Mutations in an antibody Fv against a NusG family protein

The target is a transcription termination/antitermination NusG family protein from Lachnospiraceae.

Target sequence: MFFLFSQSNKLYEREGAAIWYIQQCEKGQEKAAVQSWNQLHQSEKAEAFFFTYERMKRYEGAWHLLEEPLFPGVIFLEYQEGIPSDGQTGRETTKGAVSLDTETEQFLRELGGRAHRVPMSKGIIRNGTTIVTEGPLEGKESCIRKIDRHKRLARIAGPFNVPVCREEGFWMGLEITSKS

Starting Fv, numbered sequentially along each chain: VH: DVQLQESGPSLVKPSQTLSLTCSVTGDSITSGYWSWIRKFPGNRLEYMGYVRRFGKTFYNPSLKSRISITRDTSKNQYYLDLNSVTTEDTATYYCANDEGGYWGQGTLVTVSA VL: DIVLTQSPATLSVTPGNSVSLSCRASQSVSGFLHWYQQKSHESPRLLIKYASELVSGIPSRFSGSGSGTDFTLSINSVETEDFGMYFCQQDLKALETFGGGTKLEIK

Here is the predicted structure of the unmutated complex.
Amino acid sequence: MFFLFSQSNKLYEREGAAIWYIQQCEKGQEKAAVQSWNQLHQSEKAEAFFFTYERMKRYEGAWHLLEEPLFPGVIFLEYQEGIPSDGQTGRETTKGAVSLDTETEQFLRELGGRAHRVPMSKGIIRNGTTIVTEGPLEGKESCIRKIDRHKRLARIAGPFNVPVCREEGFWMGLEITSKS
Amino acid sequence: DVQLQESGPSLVKPSQTLSLTCSVTGDSITSGYWSWIRKFPGNRLEYMGYVRRFGKTFYNPSLKSRISITRDTSKNQYYLDLNSVTTEDTATYYCANDEGGYWGQGTLVTVSA
Amino acid sequence: DIVLTQSPATLSVTPGNSVSLSCRASQSVSGFLHWYQQKSHESPRLLIKYASELVSGIPSRFSGSGSGTDFTLSINSVETEDFGMYFCQQDLKALETFGGGTKLEIK
């Protein structure tokens, strides 16, 4: 129930007014940083989280599905209410954090769903063209900049303002099941 | 491992409020998505809504005026209140954790005079 | 709302034969499509997550495939314990939705 907007037909506001911010932490400490942030900021209408992705690694003679941070050293802060133009709580909680634009936020929501977990995608290569056949990269082939078939990874690039991947992009799981 | 258990009355009269409790063990309800889902006679499943961190909720728009989902983090329990029930609210009610696919055993609630 | 349409509504099969169950979404769910089994008097059990990932402990005769709007659950060599209801479910959008189910029954 949102109370930030006073509309003529309801006191409850437009849904989907959440705003994402990013904050850096020590690489490998994303889970701990999220837990610490959420515990320290329990009175705020905000939640920290981080993205993970599924990848496959071969060891002990078999392929294993693993879950790793999608953006090492980066956590996300989601504020559940629209922020007043200069609300004291909003300004103070965003100090030292970088806001995400709407396009980047929507893209990431589509990749990771509600759990912020990016499952493996699958695809084929036909006549030099990548076609994603399963998973969150379906329909996003134009964002694929590199495929590492041996590691079953793809590098995704685009106009993102996430600091760690601003120029290099980020890796996520992609298995190429056939090439012709 | 996460376990969820529904409890509450099995019979409710029309126009009353249906109130159920979900007791959770093996994980804290302070984070994650904690849902209520119901199954009607005829096997149709309906997602009713969730509660998450800070008591933030989402409700199925078809239930928005009648539903309330709340929690008590000190007891690790969350609750469903469905107001103004009719016989069409007769269903098996499940609590569930969205992230792990964990469901309670379900409780049949019959709405009849 | 994302509508999930399952077909057929009922599928009769002799144990030992293989079957495929269909789930079609009204708009793309980007692989956030999951399959549940529900036997009589039991809670739903997650079989497949993210279209094709077999859940730990689920027999390998179950498999999932599909993309965007069209998804399939396959059961290779159906066993007697497999009879029951099967539901697809999407959780890409905030209002999670379920398909109408397919009843798998003995022929």

All structures and effects described here are computed, and none is measured by experiment.

The first design is light-chain S30L/A94Q. S30, in CDR-L1, grazes target E110, G135 and P136, and A94, in CDR-L3, grazes target R114. Given these mutations, the variant is expected to bind far more weakly than the starting Fv, which remains the baseline. It has no reliable pose. Both side chains grow, so crowding at either site is possible.

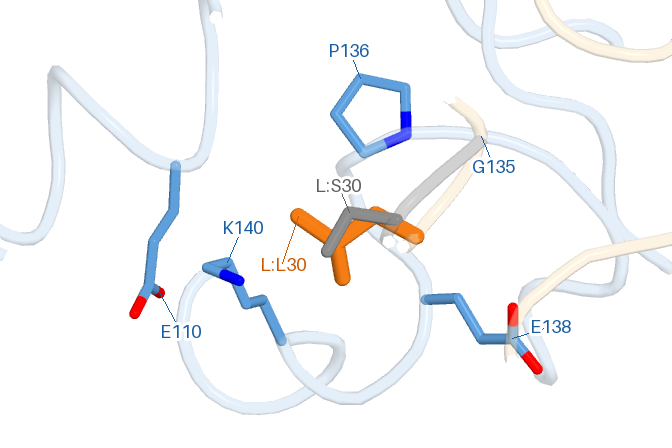
Light-chain S30L on the earlier design's pose near target E110, G135 and P136, with the old side chain gray, the new one orange and target residues blue. Only one of the repeated predictions is pictured each time, with dashes for its possible hydrogen bonds; the text counts only contacts that most of the models share.

Light-chain S52Y/L92G changes a CDR-L2 serine that hydrogen-bonds to target E134 and a CDR-L3 leucine that brushes target R109, E110, G113 and R114. Once both are in the sequence, predicted affinity is lower. Y52 lies against target K122 instead, G92 makes no lasting contact, and the Fv shifts, losing the hydrogen bond from light-chain S67 to target E138. Losing these polar anchors may explain the drop.

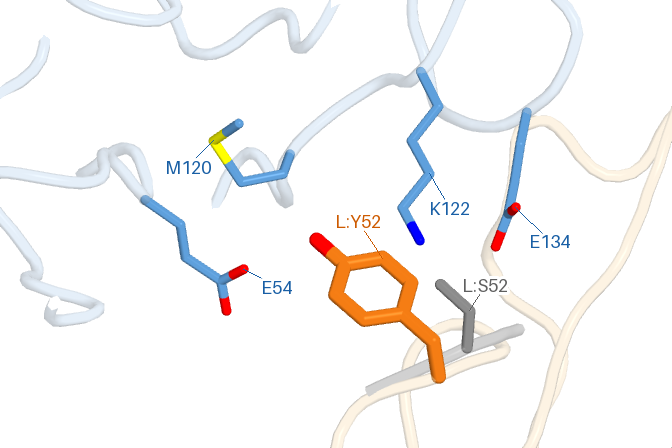
Light-chain S52Y with target E54, M120, K122 and E134.

Heavy-chain F54Q with light-chain F32N replaces two aromatic rings with amides. F54, in CDR-H2, rests on target Q42, while F32, in CDR-L1, covers target L111, G112, G113 and P119, where a helix runs into a loop. Following these mutations, modelled binding is greatly reduced. No dependable pose emerges, perhaps because small polar groups cannot replace the rings' packing.

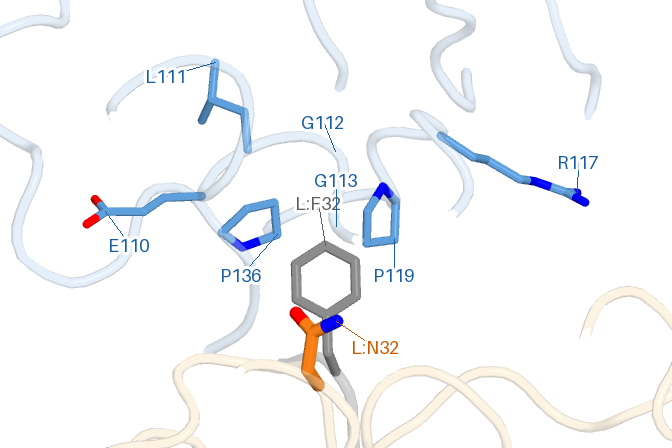
Light-chain F32N on the earlier design's pose, with target L111, G112, G113 and P119.

Light-chain F32L alone puts a branched hydrophobic residue in place of the ring on that same patch. This variant is predicted to be far less able to bind the target. Its placement is again uncertain. Hydrophobicity alone seems insufficient, probably because exposed glycine backbone and a proline suit a broad, flat partner.

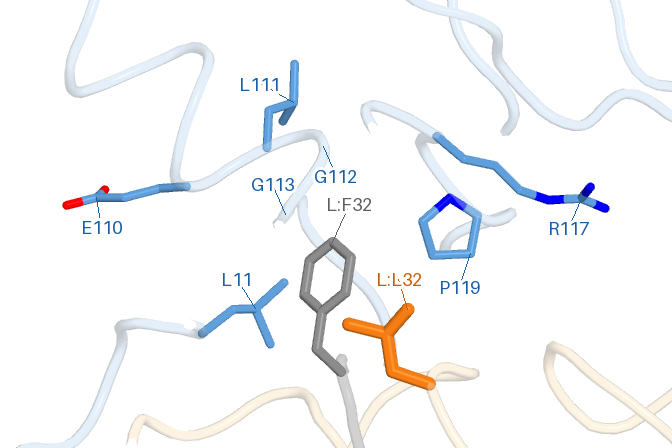
Light-chain F32L with target L111, G112, G113 and P119.

Heavy-chain R53D reverses a charge in CDR-H2, where the arginine lies against target N38 and E47. The variant is expected to surpass the baseline in binding, and it becomes the new baseline. D53 has no persistent target contact, but heavy-chain F54 gains packing with target Q39, light-chain A94 settles against target R114, and light-chain L92 forms a backbone hydrogen bond with R114. The benefit looks indirect: removing the long arginine may let the neighboring loops seat better.

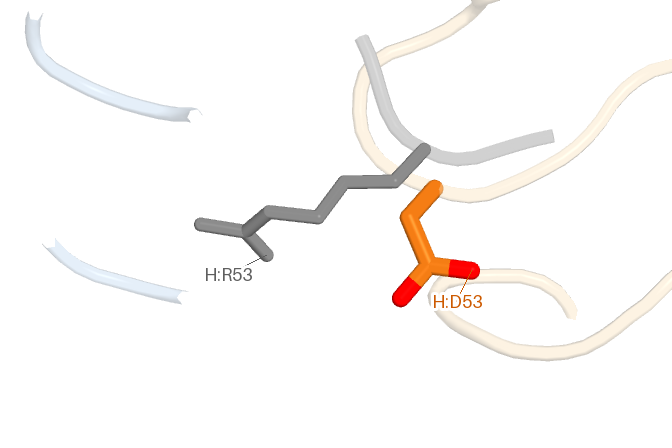
Heavy-chain R53D, with the old binder laid onto the new pose and no target residue close enough to draw.

In light-chain G31L/L92I, the CDR-L1 glycine only skims target G135 and P136, and the leucine makes the backbone bond to target R114. With both in place, computed affinity is much lower. L31 packs against G135 and P136 and I92 keeps the bond, while heavy-chain F54 leaves target Q42. These contacts do not explain so large a loss.

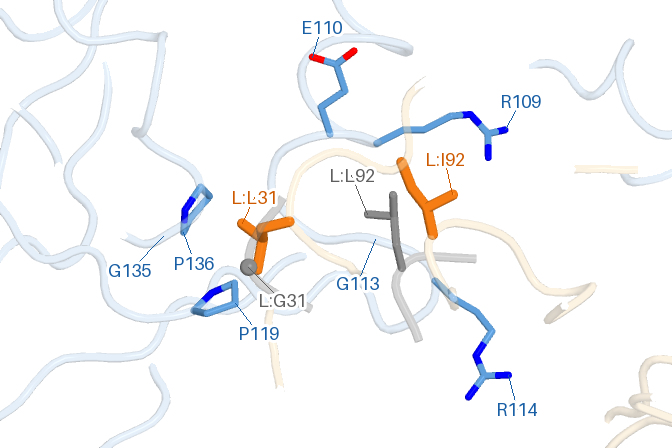
Light-chain G31L/L92I with target R114, G135 and P136.

Light-chain Y50V/S52Y alters two CDR-L2 residues, the tyrosine resting on target P119 and the serine bonded to target E134. Predicted binding is sharply reduced. V50 still touches P119, and Y52 packs against target M120, K122 and E134, hydrogen-bonding to the M120 backbone instead of E134. Both designs with Y52 lose the E134 bond and fare worse, which suggests a preference for serine, though neither isolates it.

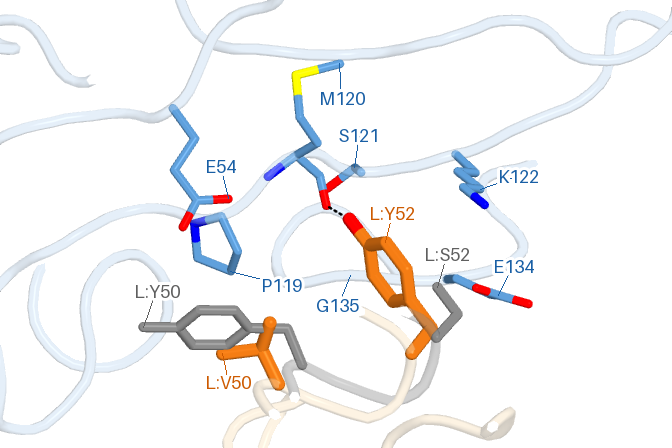
Light-chain Y50V/S52Y with target P119, M120, K122 and E134.

Light-chain E53V/E96F removes two acids. E53, in CDR-L2, sits close to the like charge of target E54, and E96, in CDR-L3, forms a salt bridge with target R114. The variant is predicted to be much less able to bind. V53 makes no regular contact and F96 only packs against R114, which gains a salt bridge to light-chain D91 but loses hydrogen bonds to heavy-chain Y47 and light-chain L92. Disrupting the network around R114 probably outweighs any relief of repulsion.

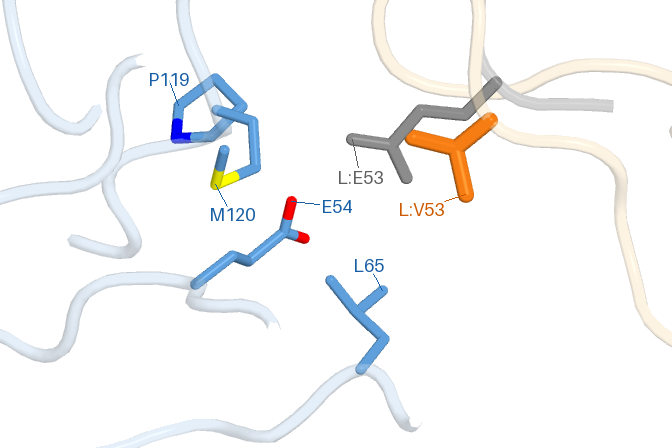
Light-chain E53V with target E54, L65, P119 and M120.

Heavy-chain R52V shortens the CDR-H2 arginine that forms a salt bridge with target E47, on a strand. Given this mutation, the variant is expected to fall short of the baseline. V52 hardly reaches E47, the pose moves, and heavy-chain Y33 and Y47 lose contacts with target R114. The charge pair likely helps hold the heavy chain in position.

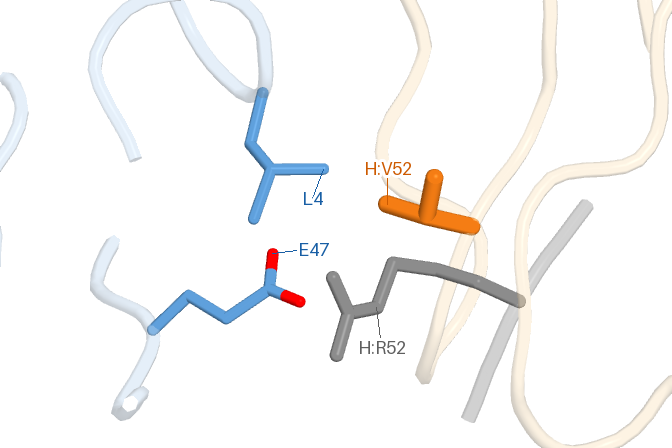
Heavy-chain R52V with target L4 and E47.

Light-chain F32V puts a small, branched residue where the ring spans target L111 to G113 and P119. Predicted affinity is far lower, and the model finds no convincing pose. Valine presumably covers too little of the patch, as leucine does.

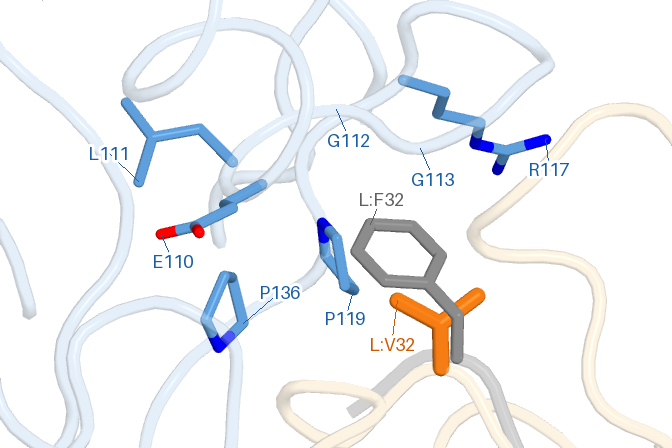
Light-chain F32V on the earlier design's pose, with target L111, G112, G113 and P119.

Light-chain F32P exchanges the same aromatic ring for proline, which also constrains the backbone. Following this mutation, modelled binding is greatly reduced. P32 packs only against target E110 and G113, and the Fv shifts, breaking the bond from light-chain S52 to target E134. The phenylalanine seems to set the position of the light chain.

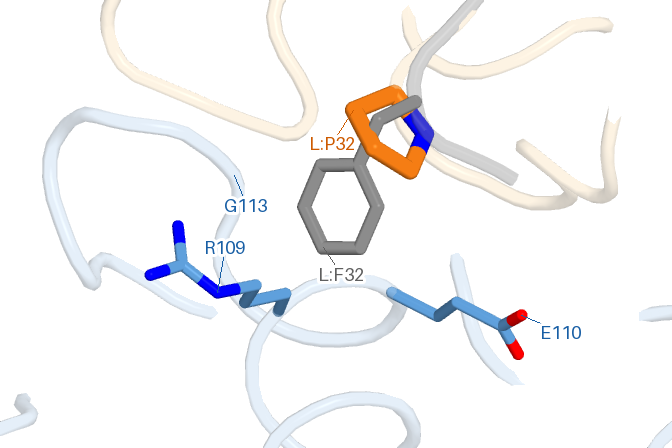
Light-chain F32P, with the old binder laid onto the new pose, near target R109, E110 and G113.

Heavy-chain Y33F with light-chain A94P changes two residues that both pack against target R114, from CDR-H1 and CDR-L3. The pair is predicted to leave the Fv better able to bind, and both mutations join the baseline. F33 contacts target A115 as well as R114, P94 touches R114 only lightly, and light-chain D91 gains a salt bridge to it. Dropping the hydroxyl may allow closer packing and proline may stiffen the loop, but their effects cannot be separated.

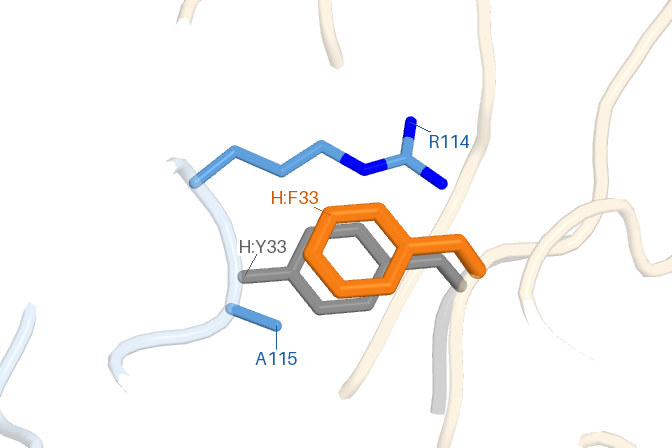
Heavy-chain Y33F with target R114 and A115.

Heavy-chain R52K swaps the arginine paired with target E47 for lysine. The variant is expected to roughly equal the baseline in binding and is not carried forward. K52 keeps the salt bridge. Taken with the valine result, this suggests that a long, positive side chain matters more than the particular charged group.

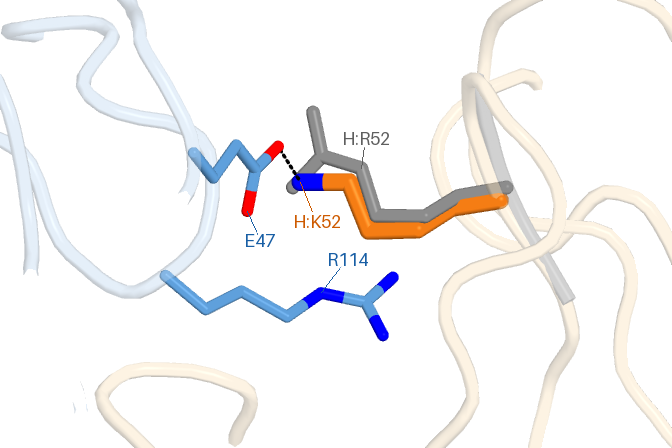
Heavy-chain R52K with target E47 and R114.

Heavy-chain Y50F with light-chain F32Y removes a hydroxyl from a CDR-H2 ring that grazes target R114 and adds one to the ring on target L111 to G113 and P119. With both in the sequence, computed affinity is much lower. F50 still grazes R114, while Y32 keeps its packing and adds hydrogen bonds to the backbone of target L111, G112, G113 and R117. The contacts do not account for the loss. Burying a hydroxyl in a tight site may be costly, though F50 could also contribute.

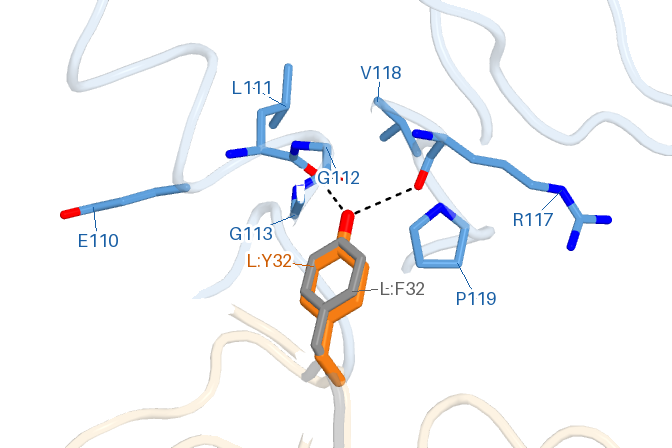
Light-chain F32Y with target L111, G112, G113, R117 and P119.

Light-chain G31V/E53R changes a glycine that has no stable target contact in this baseline and the glutamate facing target E54. Predicted binding is enhanced, and both mutations enter the baseline. V31 packs against target G135 and P136, R53 forms a salt bridge with E54, and heavy-chain E99 gains one with target R117. Turning repulsion into attraction and filling a small gap are both plausible gains, and neither is tested alone.

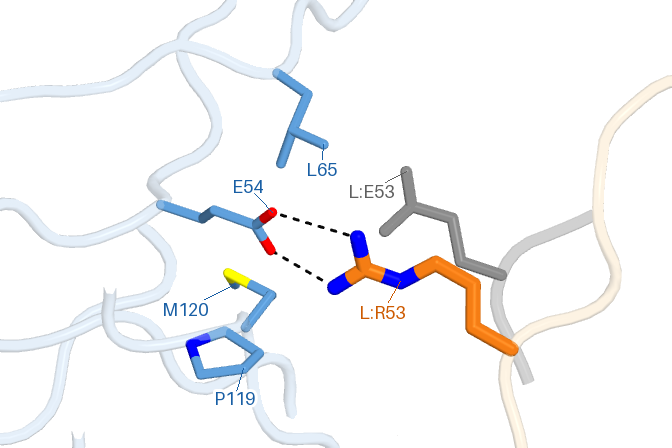
Light-chain E53R with target E54, L65, P119 and M120.

Light-chain Y50R/E96D replaces the ring on target P119 and shortens the acid that packs and pairs with target R114. The variant is predicted to be less able to bind. R50 keeps contact with P119 and bridges to target E54, but comes close to positively charged target R117. D96 keeps the salt bridge without the packing. Either the new repulsion or a looser fit around R114 could be responsible.

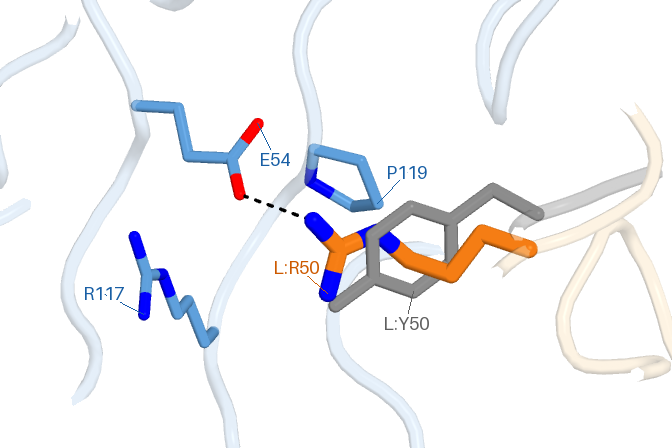
Light-chain Y50R with target E54, R117 and P119.

Heavy-chain D98I with light-chain S28T changes a CDR-H3 aspartate paired with target R114 and a CDR-L1 serine at the edge of target E110. The variant is expected to bind about as well as the baseline, which is retained. I98 has no consistent contact, and T28 skims target Q106 and E110. Light-chain D91 trades its salt bridge with R114 for a backbone hydrogen bond, and heavy-chain Y50 packs against R114, which may offset the lost charge pairs.

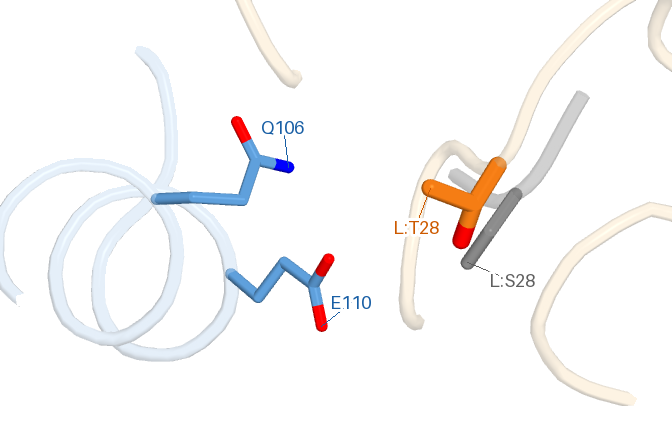
Light-chain S28T with target Q106 and E110.

The best design carries heavy-chain Y33F/R53D and light-chain G31V/E53R/A94P. It has a confidently modelled interface and is predicted to bind far better than the starting Fv.

Final sequence: VH: DVQLQESGPSLVKPSQTLSLTCSVTGDSITSGFWSWIRKFPGNRLEYMGYVRDFGKTFYNPSLKSRISITRDTSKNQYYLDLNSVTTEDTATYYCANDEGGYWGQGTLVTVSA VL: DIVLTQSPATLSVTPGNSVSLSCRASQSVSVFLHWYQQKSHESPRLLIKYASRLVSGIPSRFSGSGSGTDFTLSINSVETEDFGMYFCQQDLKPLETFGGGTKLEIK

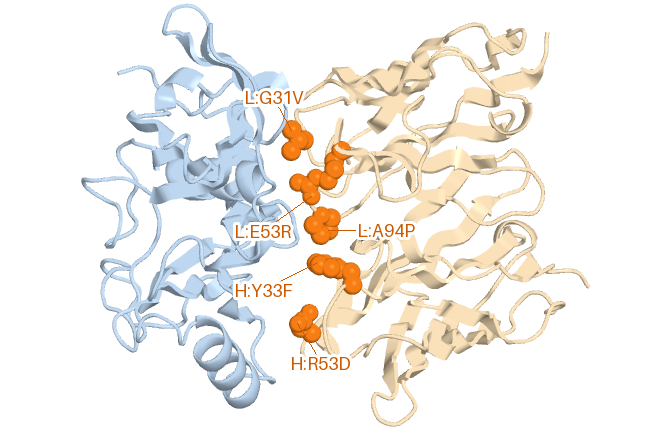
The final complex, with the target pale blue, the binder pale orange and the side chains that differ from the start as orange spheres.

The predictions favor a binder that grips the target's loop around R114 from two sides. Light-chain F32 covers target L111 to G113 and P119, and every design that replaces it fares far worse, even with tyrosine. Target R114 is enclosed by the ring of heavy-chain F33, hydrogen bonds from heavy-chain Y47 and the light-chain L92 backbone, and several acids. Among these, light-chain E96 appears worth keeping, while heavy-chain D98 seems replaceable.

Around that core, the predictions favor complementary charges: arginine or lysine at heavy-chain 52 for target E47, and arginine at light-chain 53 for target E54. Aspartate is preferred to arginine at heavy-chain 53. On evidence from paired mutations, the light chain is best served by valine at 31 against target G135 and P136, tyrosine at 50 against P119, and serine at 52 for E134. The changes to avoid are replacing light-chain F32, removing the charge at heavy-chain 52 and, less certainly, adding bulk at light-chain 30 or 52 or positive charge beside target R117.